Scientist: The target is a CENP-V/GFA domain-containing protein from an unclassified Ruegeria. Its site spans strands bearing L19, S20, R44, I86 and L104, loops bearing P62, A82, M83 and C124, and helical E109 and E110.

Target sequence: MRGHCLCGSITFEVDPPALSCVTCHCDSCRRQCAAPMTTYFGVRDGQWRWTGKKPKTFRSSPGVERSFCPKCGTPISFRSQAMSGILHLYVATLDNPDALQPTLHVAHEEKLEWLKLNDTLPICIGPDYTQVQPLPEDPHST

Starting 86-residue minibinder: MKKLYAKLEGDKYHGIFEIDGYIVEPVRDGNVLVVKVFNPKLGQERESVLFFVPAELPFLPPESYEIIAEQYVDKMKKRERREARQ

Backbone model:
């Protein structure tokens, strides 16, 4: 899979499969992406590479680094020290954004009320995870 | 950070932390990380699902939970500052 920023100066390649793909409703993701929600996917180091210019990085919170295109402002990635060796990239930056589908909503309690979604994806709400549907046996094995 | 409770049983870690007046309990439940936080100033308990944890990462060390607790306190501080400006 390949992706790029709005202006095309940053380009990247990803070797499938993605480890995860989720739609996030949290305030931090909404602010970084200037959007009502965002969909991102996780890959291990070694599955991805920059093929154009590299994004600029900043520390957004303890142990979290985010990146963006310094030319056009496109949000590119984030990583957390809590999940060492995983890079998260945004589905909207893929050359084919339909190539990956989210399997889960995260931070759903922070979802904007006026945002109405007509999907059947599971959500995780508090310690009562009985509202989370079982994941496929190997969600990324195709 | 003060560790109010910390226990590792096999590969399951359970920690409760006090950070800057917040009581924070990050918990892994299967493929998700959930954070409970109590802020005495607001009198509220909040929960959020922060990350999807891939099955290929079956063990998170105690350090990961401490980092997550710090991240969530930072998020709450930023939210409180924004609300105070309204």
């Amino acid at each position: 899979m390949r992706g790029h920023c709005l202006c095309g100066s940053i380009t990247f390649e990803v070797d499938p499969p993605a480890l995860s793909c989720v739609t996030c409703h949290c305030d931090s993701c909404r602010r970084q992406c200037a959007a009502p929600m965002t969909t991102y996917f996780g890959v291990r180091d070694g599955q991805w590479r920059w093929t154009g210019k590299k994004p600029k990085t900043f520390r957004s919170s303890p142990g979290v680094e985010r990146s963006f295109c310094p030319k056009c402002g496109t949000p590119i990635s984030f990583r957390s020290q809590a999940m060492s060796g995983i890079l998260h990239l945004y589905v909207a930056t893929l050359d084919n954004p339909d190539a990956l589908q989210p399997t889960l909503h995260v931070a759903h309690e922070e979802k904007l009320e006026w945002l109405k979604l007509n999907d059947t994806l599971p959500i995780c709400i508090g310690p009562d995870y009985t509202q989370v549907q079982p994941l496929p046996e190997d969600p990324h094995s195709t | 950070m003060k560790k109010l409770y910390a226990k590792l049983e096999g590969d399951k870690y359970h920690g409760i932390f006090e950070i800057d007046g917040y009581i924070v309990e990050p918990v892994r439940d299967g493929n998700v990380l959930v954070v409970k936080v109590f802020n005495p100033k607001l009198g509220q308990e909040r929960e959020s699902v922060l990350f999807f944890v891939p099955a290929e990462l079956p063990f998170l060390p105690p350090e990961s939970y401490e980092i997550i607790a710090e991240q969530y306190v930072d998020k709450m501080k930023k939210r409180e500052r924004r609300e105070a400006r309204q």

Colleague: All structures and binding outcomes here are computational estimates, with nothing measured.

Scientist: The first trial is L60Q/I68K. Binder loop residue L60 grazes target A82, and I68, in helix 2, packs against it. Does binding increase, decrease or stay unchanged?

Colleague: Predicted binding decreases, and no reliable pose emerges. Polar side chains may suit the small, nonpolar A82 poorly. The start remains the working design.

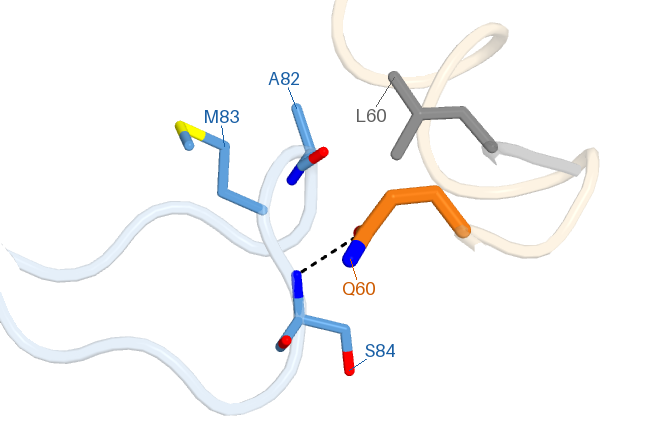
L60Q beside target A82, M83 and S84, with the old side chain gray, the new one orange and target residues blue. Throughout, dashed lines are the polar contacts of just the one model drawn; the text follows the consensus of the predictions, so the two can differ.

Scientist: Could P40I/E47K tighten the hold? Binder P40 has no stable contact, while E47, on strand 5, rests against target P127.

Colleague: No, the modelled hold stays similar, so neither is kept. K47 retains that packing and hydrogen-bonds to the P127 backbone, apparently to little benefit.

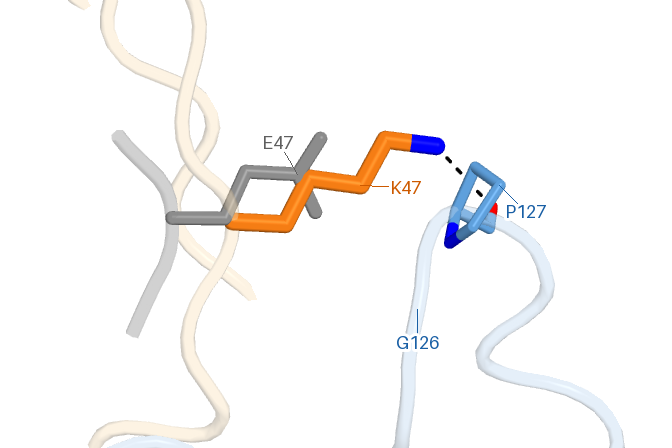
E47K beside target G126 and P127.

Scientist: Does L57F/I68E make a stronger partner? Binder L57, in helix 1, meets target I86, and I68 meets target A82.

Colleague: No, a weaker one is predicted, without a dependable pose. Both charges tried at 68 accompany losses, suggesting a nonpolar preference, though the larger F57 could also contribute.

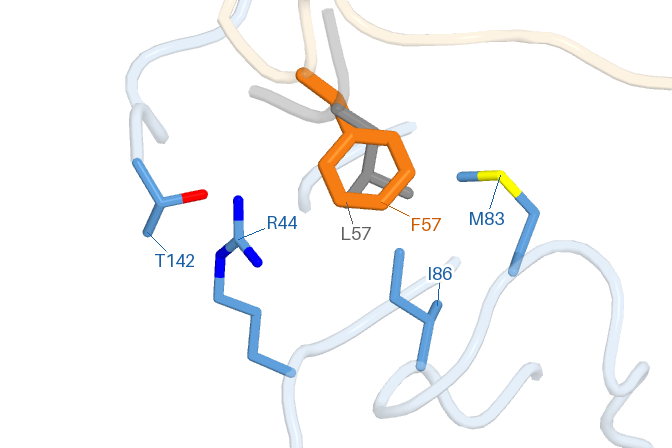
L57F among target R44, M83, I86 and T142.

Scientist: How would you classify I19V/V53P? Binder I19 has no steady contact, and loop residue V53 only brushes target M83.

Colleague: Predicted binding increases greatly, making this the working design. The pose shifts: P53 packs on target S20, binder A55 gains target L19, and binder E56 gains target S20 and I86. Binder S48 loses its hydrogen bond to target E109. Proline may seat helix 1 better, but its effect is not separated from I19V.

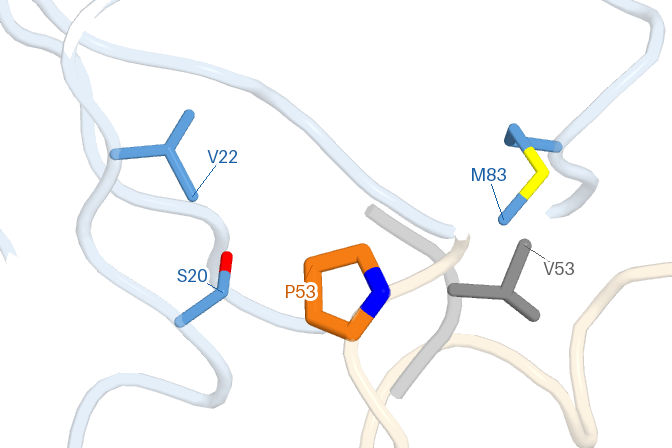
V53P near target S20, V22 and M83.

Scientist: Could K3I/P26A/Y72R improve the grip? These binder residues, in strand 1, strand 3 and helix 2, have no lasting target contacts.

Colleague: No, the computed grip is far looser. Binder A55 gains a backbone hydrogen bond to target R44, but binder F59 loses target L19 and R44, and binder E56 loses packing on target H88. The substituted residues still make no steady contact, so the effect is presumably indirect.

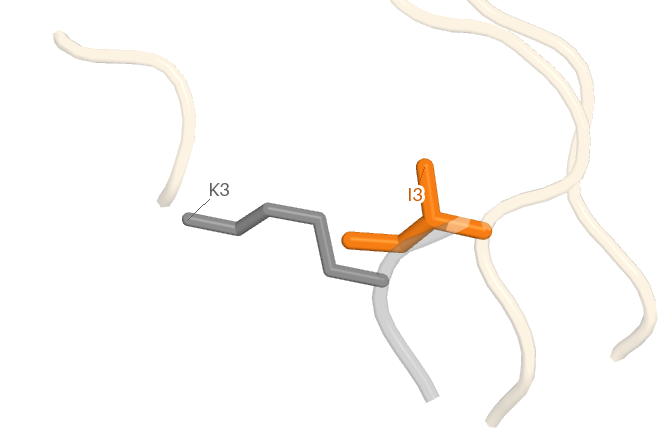
K3I, with no target residue close enough to draw.

Scientist: Does K7E/P61T/E63K give a stronger partner? Only the binder's loop residue P61 reaches the target, skimming A82.

Colleague: Yes, a stronger one is predicted, and all three carry forward. None makes a steady contact, and binder F59 loses a backbone hydrogen bond to target S84. The contacts do not explain the gain.

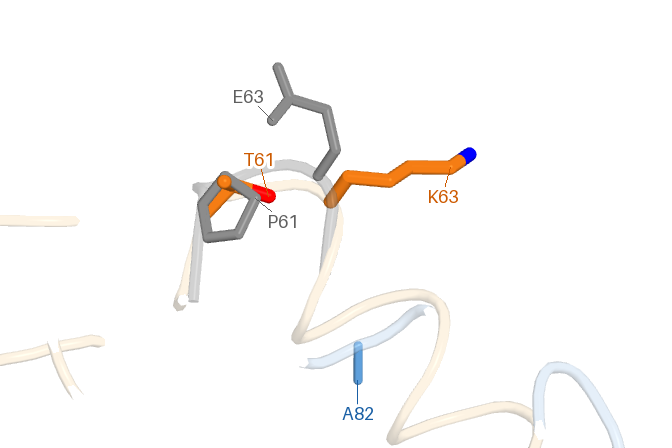
P61T and E63K near target A82.

Scientist: What is the effect of K3I/Q44R, on binder strands 1 and 5? Neither residue engages the target.

Colleague: Predicted binding is essentially unchanged, with no new steady contacts, so neither is kept. K3I looks tolerable here.

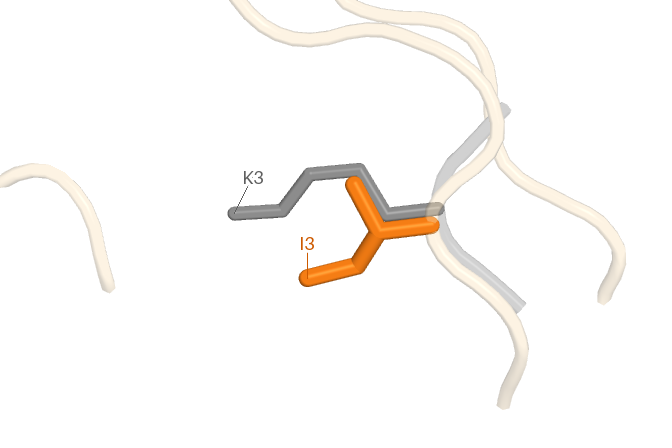
K3I, with no target residue within drawing range.

Scientist: Could F51M/A55S tighten the hold? Binder F51, on strand 5, packs against target L104, C124 and V132, and A55 against target L19.

Colleague: No, the expected hold is similar, and the working design stands. M51 trades target V132 for I123, while S55 hydrogen-bonds to the L19 backbone. An aromatic ring seems unnecessary at 51.

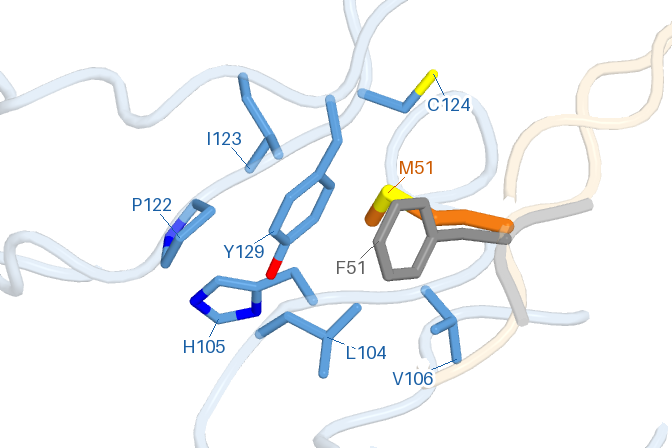
F51M near target L104, V106, I123 and C124.

Scientist: Does V34Y/P53M make a stronger partner? Binder V34, on strand 4, touches target Y129, and P53 touches target S20.

Colleague: No, an equivalent one is predicted, so neither stays. Both contacts persist. Binder V49 gains target I125 and G126, while binder E56 gains target M83 but loses S20 and its H88 hydrogen bond. Position 53 apparently does not require proline.

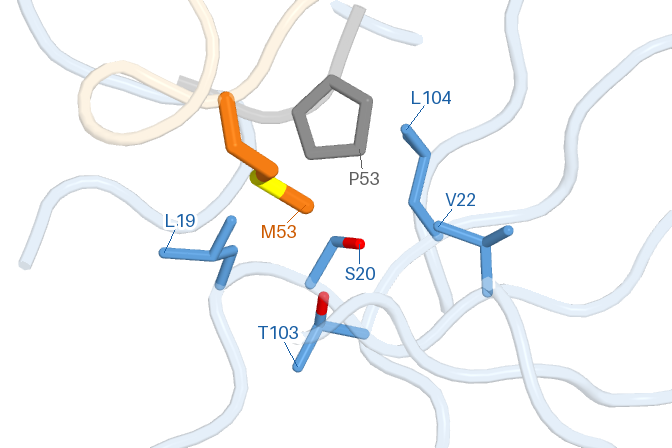
P53M near target L19, S20 and V22.

Scientist: Classify S48N/F59W. Binder S48 now grazes target E109, while F59, in helix 1, lies against target L19, R44, G85 and I86.

Colleague: Computed binding is about unchanged, and neither is adopted. W59 keeps those neighbors and adds target M83, so the patch seems to accept a larger ring. N48 has no steady contact, binder V34 and V49 lose target Y129, and binder F52 loses M83.

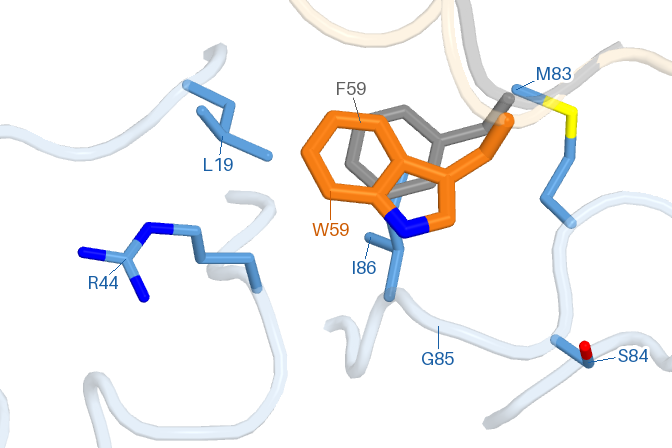
F59W among target L19, R44, M83, G85 and I86.

Scientist: Could P26A/F51V give a tighter hold? Binder P26 has no stable contact, and F51 meets target L104, C124 and V132.

Colleague: Yes, the predicted hold is tighter, and both join the working design. V51 keeps L104 and C124 without V132, and binder V49 loses target Y129. Valine suits strands, and A26 might help the fold, but neither is isolated. Since P26A and K3I each appear in harmless combinations, Y72R is the likeliest cause of their earlier joint loss.

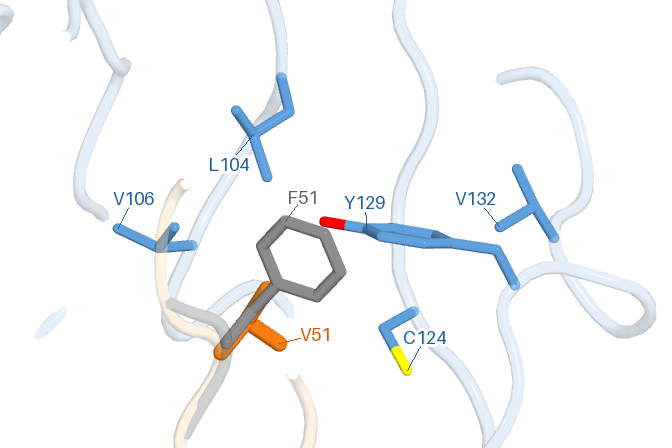
F51V near target L104, C124 and V132.

Scientist: Does V49T/F59R/K78H yield a stronger partner? Binder V49 makes a backbone hydrogen bond to target E109, F59 covers the target's L19 patch, and K78, in helix 2, bonds to the target S60 backbone.

Colleague: No, a far weaker one is predicted, with no trustworthy pose. Arginine at 59 would put positive charge on a largely nonpolar patch beside target R44, though the other substitutions may matter too.

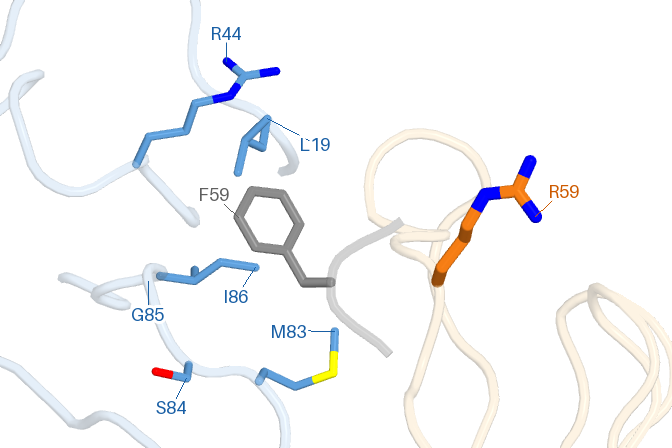
F59R laid onto the earlier design's pose, near target L19, R44 and I86.

Scientist: Which way does N31F/F52N/F59K move binding? Binder loop residue N31 has no steady contact, F52 packs on target M83, and F59 covers the same patch.

Colleague: Predicted binding decreases sharply, and the pose is again uncertain. Lysine may be similarly unwelcome beside target R44, and asparagine removes a nonpolar partner for M83.

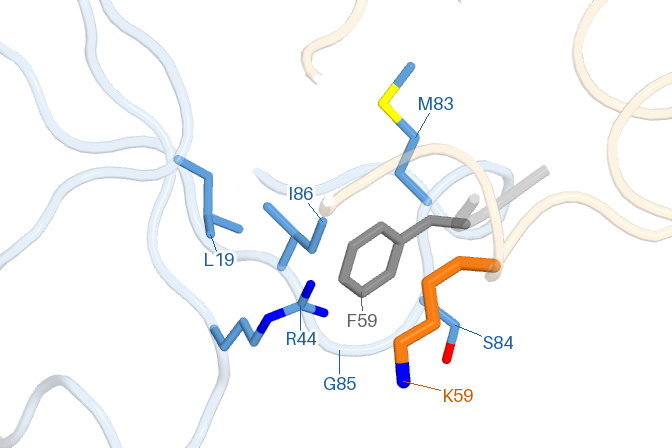
F59K near target L19, R44 and I86.

Scientist: Could N31F/E70L tighten the hold? Binder N31 is still unengaged, and E70, in helix 2, rests on target P62.

Colleague: No, the modelled hold is similar, so both are dropped. L70 keeps P62, F31 just brushes target V132, and binder R82 no longer sits near the like-charged target R31. This points toward F52N or F59K in the previous loss.

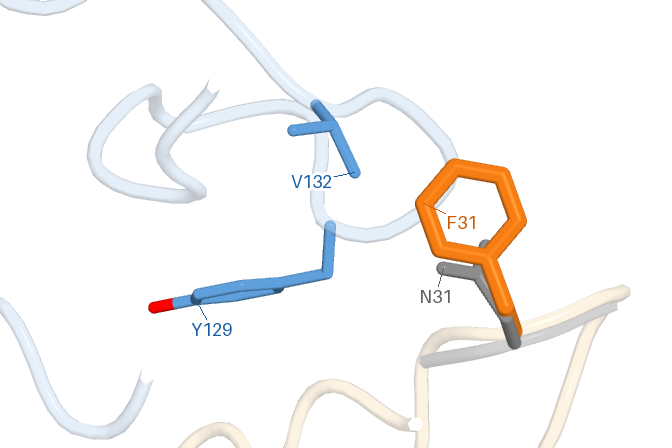
N31F near target Y129 and V132.

Scientist: Does F59G/Q71L make a stronger partner? Binder F59 covers its patch, while Q71, in helix 2, packs on target P62 and V64 and hydrogen-bonds to S80 and the P62 backbone.

Colleague: No, a weaker one is predicted. G59 makes only a backbone hydrogen bond to target S84, and L71 retains only V64. Binder K75 loses its salt bridge to target E110, although binder R82 gains one to target D27. Losing the ring and glutamine's hydrogen bonds probably outweighs the gains.

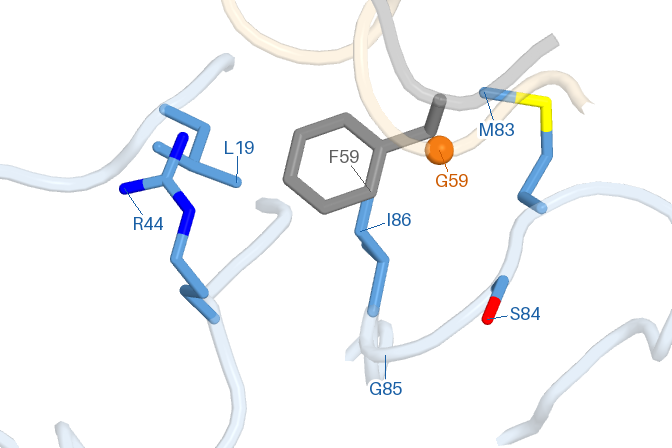
F59G near target L19, R44, S84 and I86.

Scientist: And the effect of V49Y/A55V/K75Y? Binder V49 bonds to target E109 through the backbone, A55 touches target L19, and K75 pairs with target E110.

Colleague: Computed binding decreases greatly. V55 keeps L19, and Y49 keeps its bond and adds target C124, G126 and P127, but binder V32 and V51 lose C124. Y75 forfeits the salt bridge and only grazes target S28 and S61. Crowding at C124 and the lost charge pair are both plausible causes.

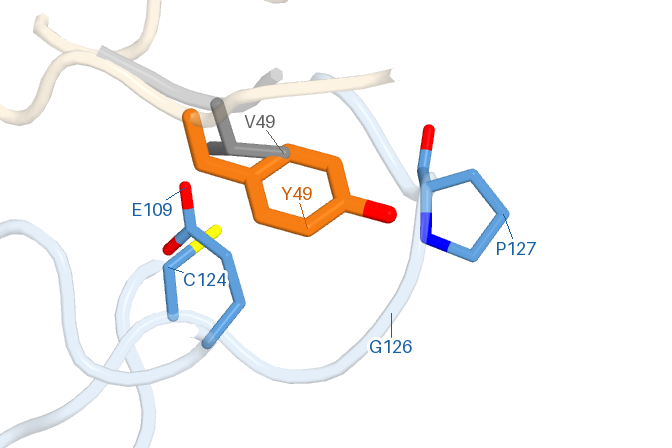
V49Y near target E109, C124, G126 and P127.

Scientist: Which design is best overall?

Colleague: The one carrying K7E/I19V/P26A/F51V/V53P/P61T/E63K. It has a confident modelled interface and is predicted to bind far better than the start.

Final sequence: MKKLYAELEGDKYHGIFEVDGYIVEAVRDGNVLVVKVFNPKLGQERESVLVFPPAELPFLTPKSYEIIAEQYVDKMKKRERREARQ

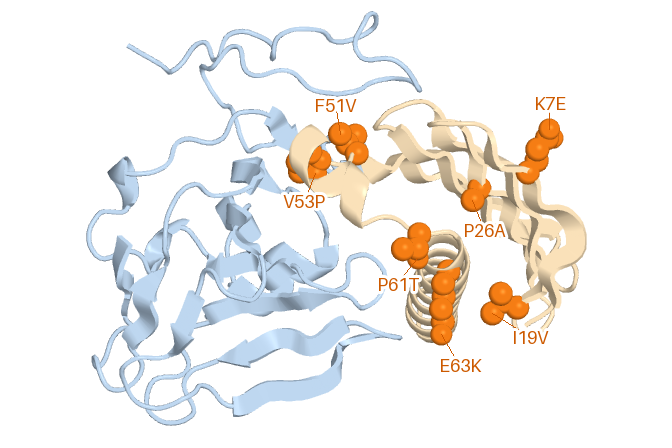
The final complex, with the target pale blue, the binder pale orange and side chains that differ from the start as orange spheres.

Scientist: So what does this target want?

Colleague: The predictions favor an aromatic at binder 59 against target L19, R44 and I86, and proline or methionine at 53 against target S20. They favor valines at 32 and 51 on target C124, and nonpolar F52, L60 and I68 around target M83 and A82. The polar anchors are binder E56 to target S20 and H88, Q71 to target P62 and S80, K75 to target E110, and V49's backbone bond to target E109.

Because substitutions come in groups, the cautions are inferences: avoid charge at 68, positive charge or glycine at 59, threonine or tyrosine at 49, arginine at 72, and replacing polar anchors with nonpolar side chains. Extra contacts alone do not ensure better predicted binding.